User: An exposed leucine sits near the start of a helix on my target, a polymerase nucleotidyl transferase domain-containing protein from Actinomycetes. How does my 81-residue minibinder meet it?

Target: MESLASVAERCDAAVETARAELVTAVRRAYAQGMTQAEIAGQIGRSQPEVNRLLRFHGSSSRARALRDHSTRIRAAIRDAGGARVRVFGSTANGTDRPDSDVDLLFDMRKPLSLMQLSTLERELSGLIGARVDLVPESSIRPDLRERILQQAVPL

Starting binder: SREARERETEAAFEEVLEELEEAAGEGPGAAEERARYRVLGRAVFDRYSLGERERLVRFAQRFSPEQLAARMELTYEEFVQ

This is the structural model for those sequences.
Amino acid sequence: MESLASVAERCDAAVETARAELVTAVRRAYAQGMTQAEIAGQIGRSQPEVNRLLRFHGSSSRARALRDHSTRIRAAIRDAGGARVRVFGSTANGTDRPDSDVDLLFDMRKPLSLMQLSTLERELSGLIGARVDLVPESSIRPDLRERILQQAVPL
Amino acid sequence: SREARERETEAAFEEVLEELEEAAGEGPGAAEERARYRVLGRAVFDRYSLGERERLVRFAQRFSPEQLAARMELTYEEFVQ
């Protein structure tokens, strides 16, 4: 017969797994074009809850730096004429290591020179305290685009 | 090591310039365009730190030749000002 402590651990793990499944489904639906309002209606949650499920919330030191500076990161992108900054790669899926680059994706709505892109990446790296790999959505290779956009998580 | 990083970055940047020169094609003005990109590449590479060169190469490697040419033209305009 299983101990009460063992039952609690198994049940806690099952709850955690179920929540992760919901987050994955919500993120996939949003990436495929559902509005947050539509998602909220379908899963029986409020729009603020859906927004929290969609936002980046990793727990590593890199992830914490991203969350702590998210307002300034978004402002830097906006000031450069860009929009919709997102996290992808190892940081987004929780497989990042302490020396991993932070992969950021954004909409480059104004044409930027290589120098302007480099300057923006440098600024973001300084804000985060880690090496940033900044990718304009327009520069994604066609064969990688679907995968990257599906894993991308709004900051 | 720093010297290995410099060697790799120099080689990668040369490959970028070769791609740009190839993208200029064989039409009228192509030789002048290739020369322009070579001059710009040399000047940019000499001006910037290793870290900045690494960033530039990463960006350059992500663009298609057409997109890269457009980014280089904007960069050239900034440089010659």

Expert: All the structures and binding effects I describe are computed predictions, not measurements. That leucine is target L114, and binder L56, R71 and M72 gather around it while T75 hydrogen bonds to its backbone. Nearby, binder F59 and F63 cover target L117. Salt bridges link binder E52 to target R122, binder R58 to target E121 and D133, and binder R62 to D133. Each trial is compared with the parent sequence, meaning the best design so far.

User: Gain, loss or no change from R71Y?

Expert: A predicted loss. Binder R71, in helix 4, lies against target L114 and hydrogen bonds to the backbone of L112. A rigid tyrosine ring may be unable to do both, but the variant has no reliable modelled placement to confirm that. R71 stays.

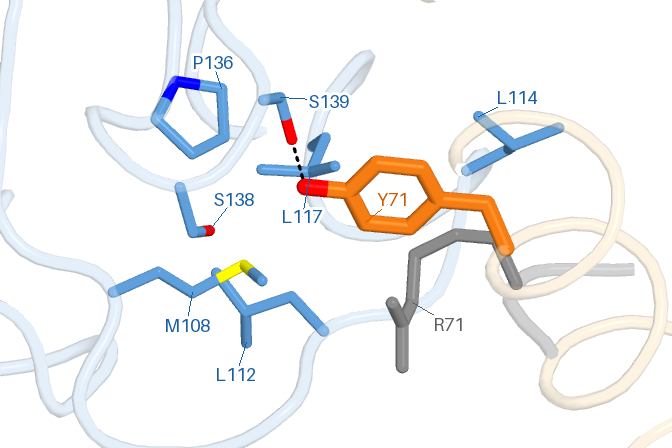
R71Y near target L112, L114 and L117, with the old side chain gray, the new one orange and target residues blue. In every panel, a dashed line is a polar contact in that particular model; only those that persist from model to model count as bonds in the text.

User: Is the L74I version a better binder than the parent sequence?

Expert: No, they are predicted to be on par. Binder L74, in helix 4, touches target P111 and S113, whereas isoleucine keeps only S113. Elsewhere, binder R55 trades its contact with target R122 for a hydrogen bond to S118. Position 74 seems to tolerate either branching pattern, and leucine is retained.

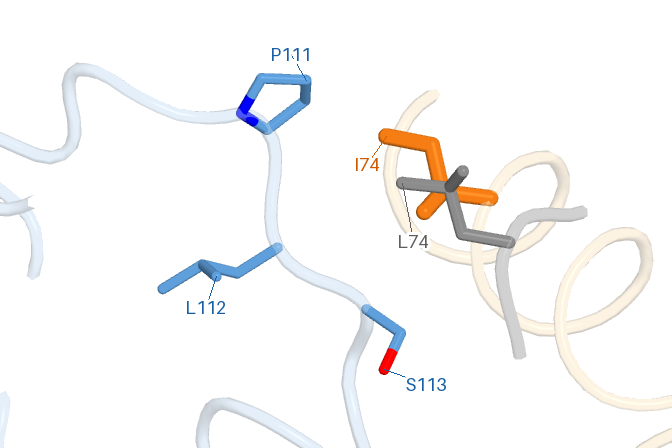
L74I beside target P111, L112 and S113.

User: Is M72A worth synthesizing if my goal is tighter binding?

Expert: No, it is expected to bind worse, so M72 remains. This helix 4 methionine rests on target L114. Alanine offers only a methyl group and may leave that leucine less covered, although the variant's structure is too uncertain to show it.

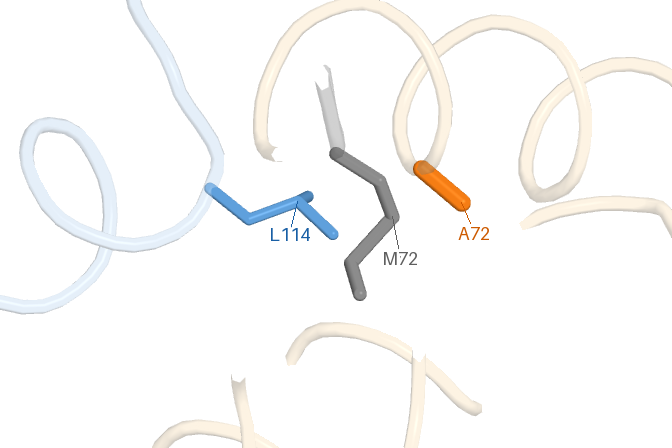
M72A next to target L114.

User: What does R55Q do to predicted binding?

Expert: Decline. Binder R55, in helix 3, lies against target R122. Glutamine removes a positive charge beside another positive charge, which sounds helpful, but it also shortens the side chain. With no dependable model of the complex, the cause stays open, and the mutation is dropped.

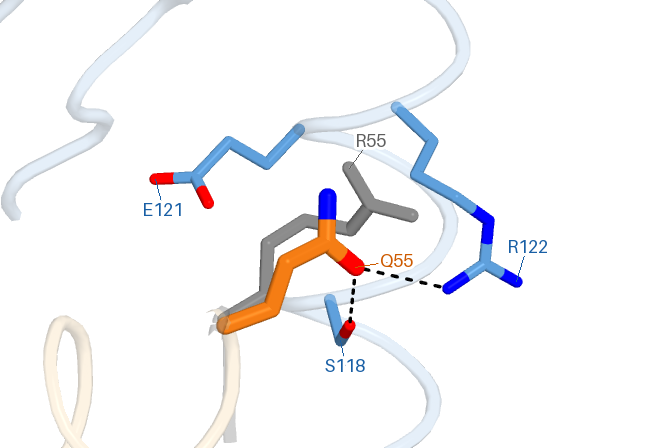
R55Q with target S118, E121 and R122.

User: And R55E: gain, loss or no change?

Expert: A computed loss. Glutamate could in principle pair with target R122, but no trustworthy arrangement emerges. Target E121 is also close, so both results here may reflect a need for arginine's reach or positive charge. The binder keeps R55.

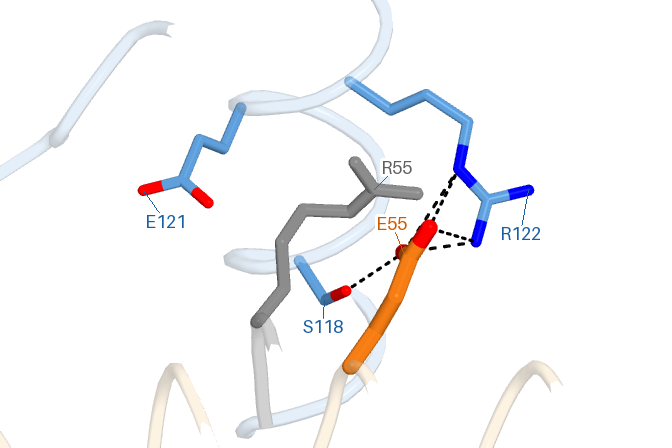
R55E with target S118, E121 and R122.

User: Does E78H make a better binder than the parent sequence?

Expert: No, it is predicted to be poorer. Binder E78, in helix 4, hydrogen bonds to target S113 and Q116 and leans on the latter. Histidine's position is unresolved, but its ring plausibly cannot reach both partners as the flexible glutamate does. E78 is kept.

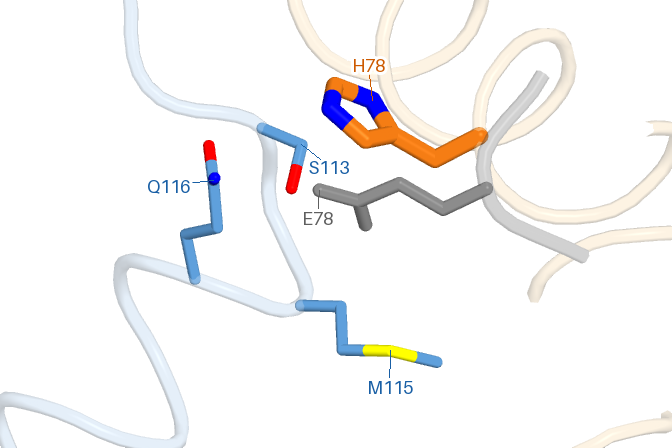
E78H near target S113, M115 and Q116.

User: Would R58M be worth making for tighter binding?

Expert: No, the prediction is weaker binding. Binder R58, in helix 3, forms salt bridges with target E121 and D133, despite sitting near the positive R131. Neutral methionine probably loses more in attraction than it saves in repulsion, though its contacts cannot be read with confidence. R58 stays.

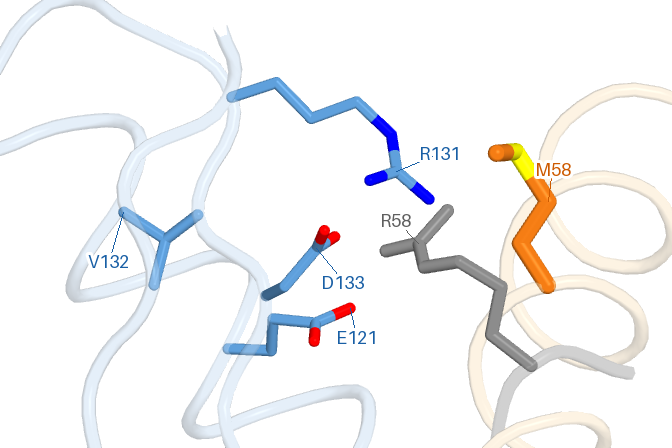
R58M among target E121, R131, V132 and D133.

User: Give me a verdict on the modelled effect of T75Q.

Expert: Decline. Binder T75, in helix 4, hydrogen bonds to the backbone of target L114 and touches M115. Threonine holds a hydroxyl and a methyl close to its own backbone, and glutamine may overshoot such near partners. The variant gives no clear binding geometry, and T75 is retained.

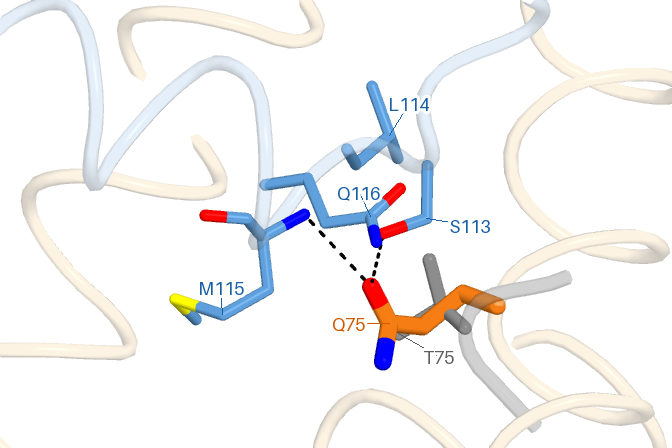
T75Q beside target S113, L114, M115 and Q116.

User: Is M72V a gain, a loss or no change?

Expert: No change is predicted. Valine only grazes target L114, where methionine makes firm contact. Binder L74 picks up target L112, while binder Q67 loses its hydrogen bond to the target S138 backbone. Taken with alanine, this suggests that position 72 needs some nonpolar bulk, though not methionine's full length. M72 stays.

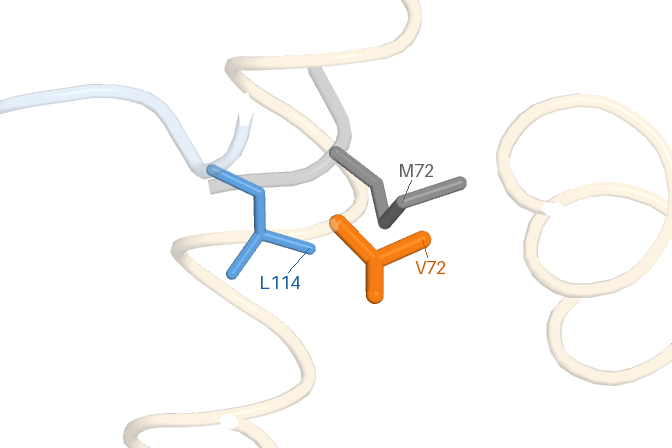
M72V next to target L114.

User: Is the A60F version better than the parent sequence?

Expert: Yes, it is the better predicted binder. Binder A60, in helix 3, hardly reaches target L114, and phenylalanine closes that gap, probably burying more nonpolar surface. Binder E19 also gains a salt bridge with target R141, binder R55 a hydrogen bond to target S118, and binder S64 a backbone hydrogen bond with target S139.

In exchange, binder F59, F63 and Q67 lose contacts with target L134, L114 and S138, respectively, so the benefit may involve a wider resettling. A60F enters the parent sequence.

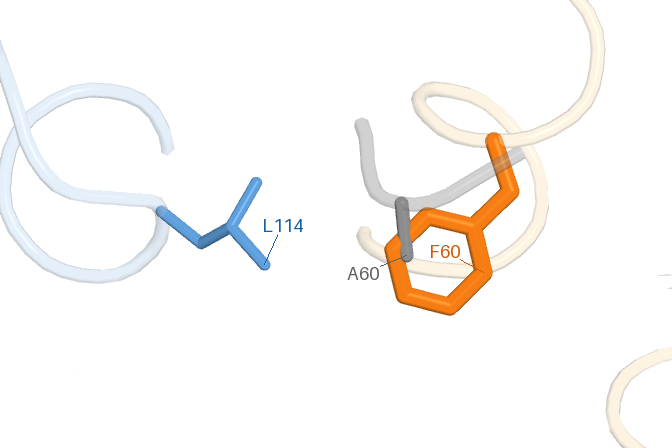
A60F next to target L114.

User: If I want tighter binding, is Y48L worth synthesizing?

Expert: Yes, likely so, as the predicted gain is large. In the parent sequence, binder loop residue Y48 lies against target M115 and hydrogen bonds to its backbone. Leucine scarcely meets M115, but binder E52 now contacts it. Binder F59 replaces F60 against target L114, and F60 gains a backbone hydrogen bond to target R141. Binder R62 loses its salt bridge with target E121 and its packing against D133.

The local contacts do not explain so large a gain. Perhaps the smaller side chain lets the binder seat differently. Y48L is carried forward.

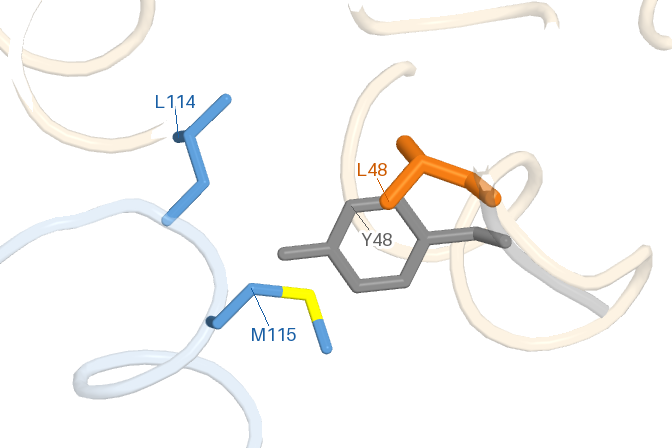
Y48L near target L114 and M115.

User: Sum up the predicted consequence of R71H.

Expert: Improvement. Binder R71 now touches target M108, L114 and L117 and hydrogen bonds to the L112 backbone. Histidine preserves all of that and adds a hydrogen bond to target S139. Its compact ring, with two nitrogens, seems suited to a nonpolar recess with polar partners, where the larger tyrosine may not fit, although R71Y has a different parent sequence.

Binder R62, F63 and L74 gain packing against target D133, V135 and L112, respectively. Binder R62 leaves target F88, and binder Q67 gives up its own hydrogen bond to S139. R71H is adopted.

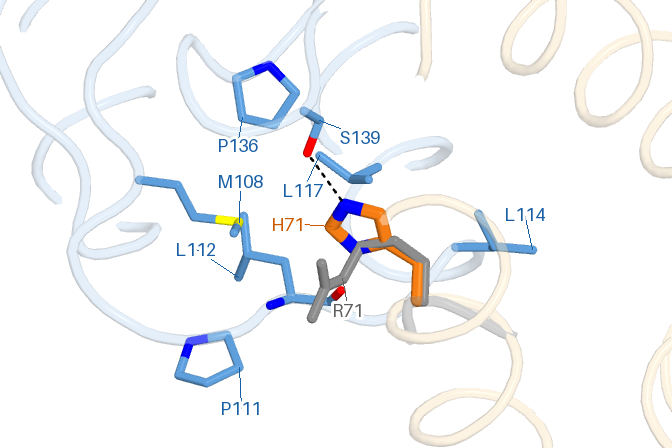
R71H among target M108, L112, L114, L117 and S139.

User: Gain, loss or no change from F79Y?

Expert: A large predicted loss. Binder F79, in helix 4, sits against target M115, while tyrosine makes only glancing contact. The added hydroxyl may be costly to bury beside a nonpolar methionine and so displace the ring. F79 remains.

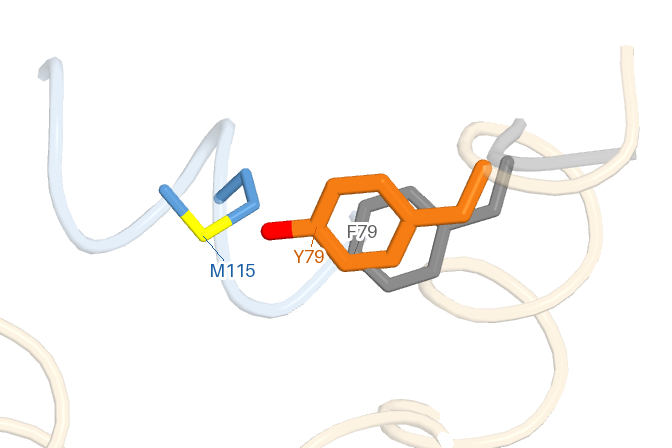
F79Y beside target M115.

User: Does H71M bind better than the parent sequence?

Expert: No, it is predicted to be far poorer. Methionine could suit target M108, L114 and L117, but it cannot reproduce histidine's hydrogen bonds to the L112 backbone and S139. Nonpolar contact alone therefore seems insufficient, a tentative reading because the variant cannot be placed reliably. The binder keeps H71.

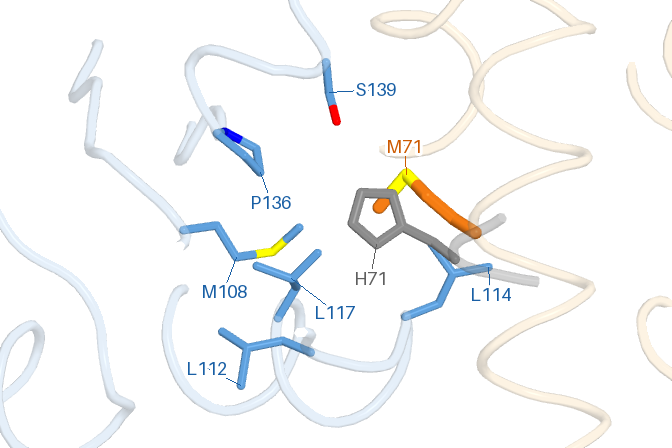
H71M among target M108, L112, L114, L117 and S139.

User: Is F59R worth making for tighter binding?

Expert: Yes, probably, since predicted binding improves. Binder F59, in helix 3, contacts target L114 and L117. Arginine gives up L114 but keeps L117, and adds a hydrogen bond to target S118 and a salt bridge with E121. Its hydrocarbon stem and charged tip appear to match this border between nonpolar and acidic surface.

Binder E52 gains a hydrogen bond to target S118 and a salt bridge with R122. Meanwhile, binder R55 leaves S118 and the like-charged R122 and pairs with target D133. F59R joins the parent sequence.

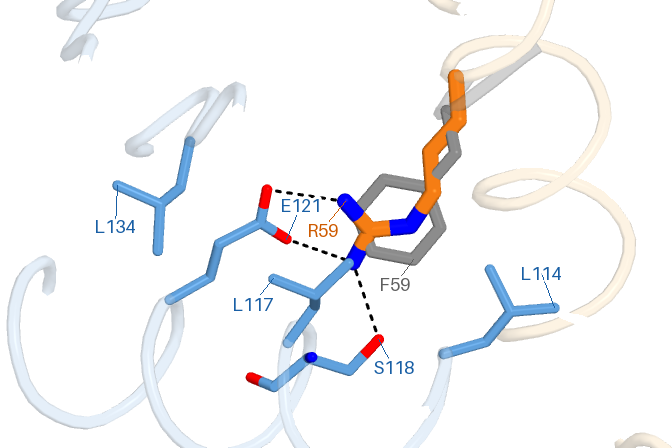
F59R with target L114, L117, S118, E121 and L134.

User: What is the computed binding effect of R58T?

Expert: None. In this parent sequence, binder R58 has no salt bridges to the target and merely sits near the positive R131 there. Threonine makes no lasting target contact. The contrast with R58M may arise because binder R55 and R59 now engage the target's acids, though the substitutions also differ. R58 stays.

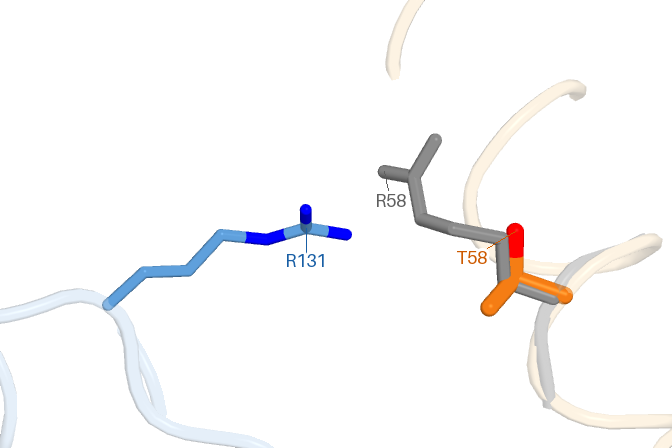
R58T near target R131.

User: Which design comes out best overall?

Expert: The one carrying Y48L, F59R, A60F and R71H. It is predicted to bind far better than the starting design, and its interface is modelled with confidence.

Final binder: SREARERETEAAFEEVLEELEEAAGEGPGAAEERARYRVLGRAVFDRLSLGERERLVRRFQRFSPEQLAAHMELTYEEFVQ

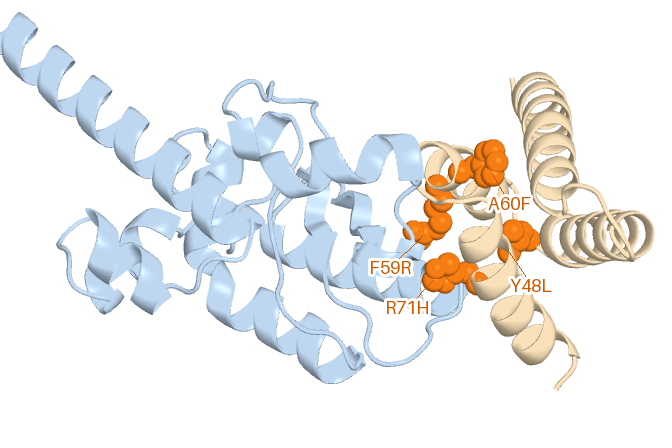
The final complex, with the target pale blue, the binder pale orange and side chains that differ from the start as orange spheres.

User: What does this target want from a binder?

Expert: The predictions favor nonpolar cover for target L114, M115 and L117, supplied by binder L56, F79 and F63, with some bulk at position 72. Around that patch they favor precisely placed hydrogen bonds: binder H71 to target L112 and S139, binder T75 to target L114, and binder E78 to target S113. Binder F60 and the smaller L48 are also preferred, possibly for how they seat the whole interface.

On the charged side, they favor arginines at binder positions 55, 59 and 62 facing the target's acidic D103, E121 and D133, and glutamates at 52 and 19 facing target R122 and R141.

They disfavor tyrosine or methionine at binder position 71, alanine at 72, glutamine at 75, histidine at 78, tyrosine at 79, and glutamine or glutamate at 55. They also suggest keeping an arginine such as binder R58 for as long as it forms salt bridges with the target.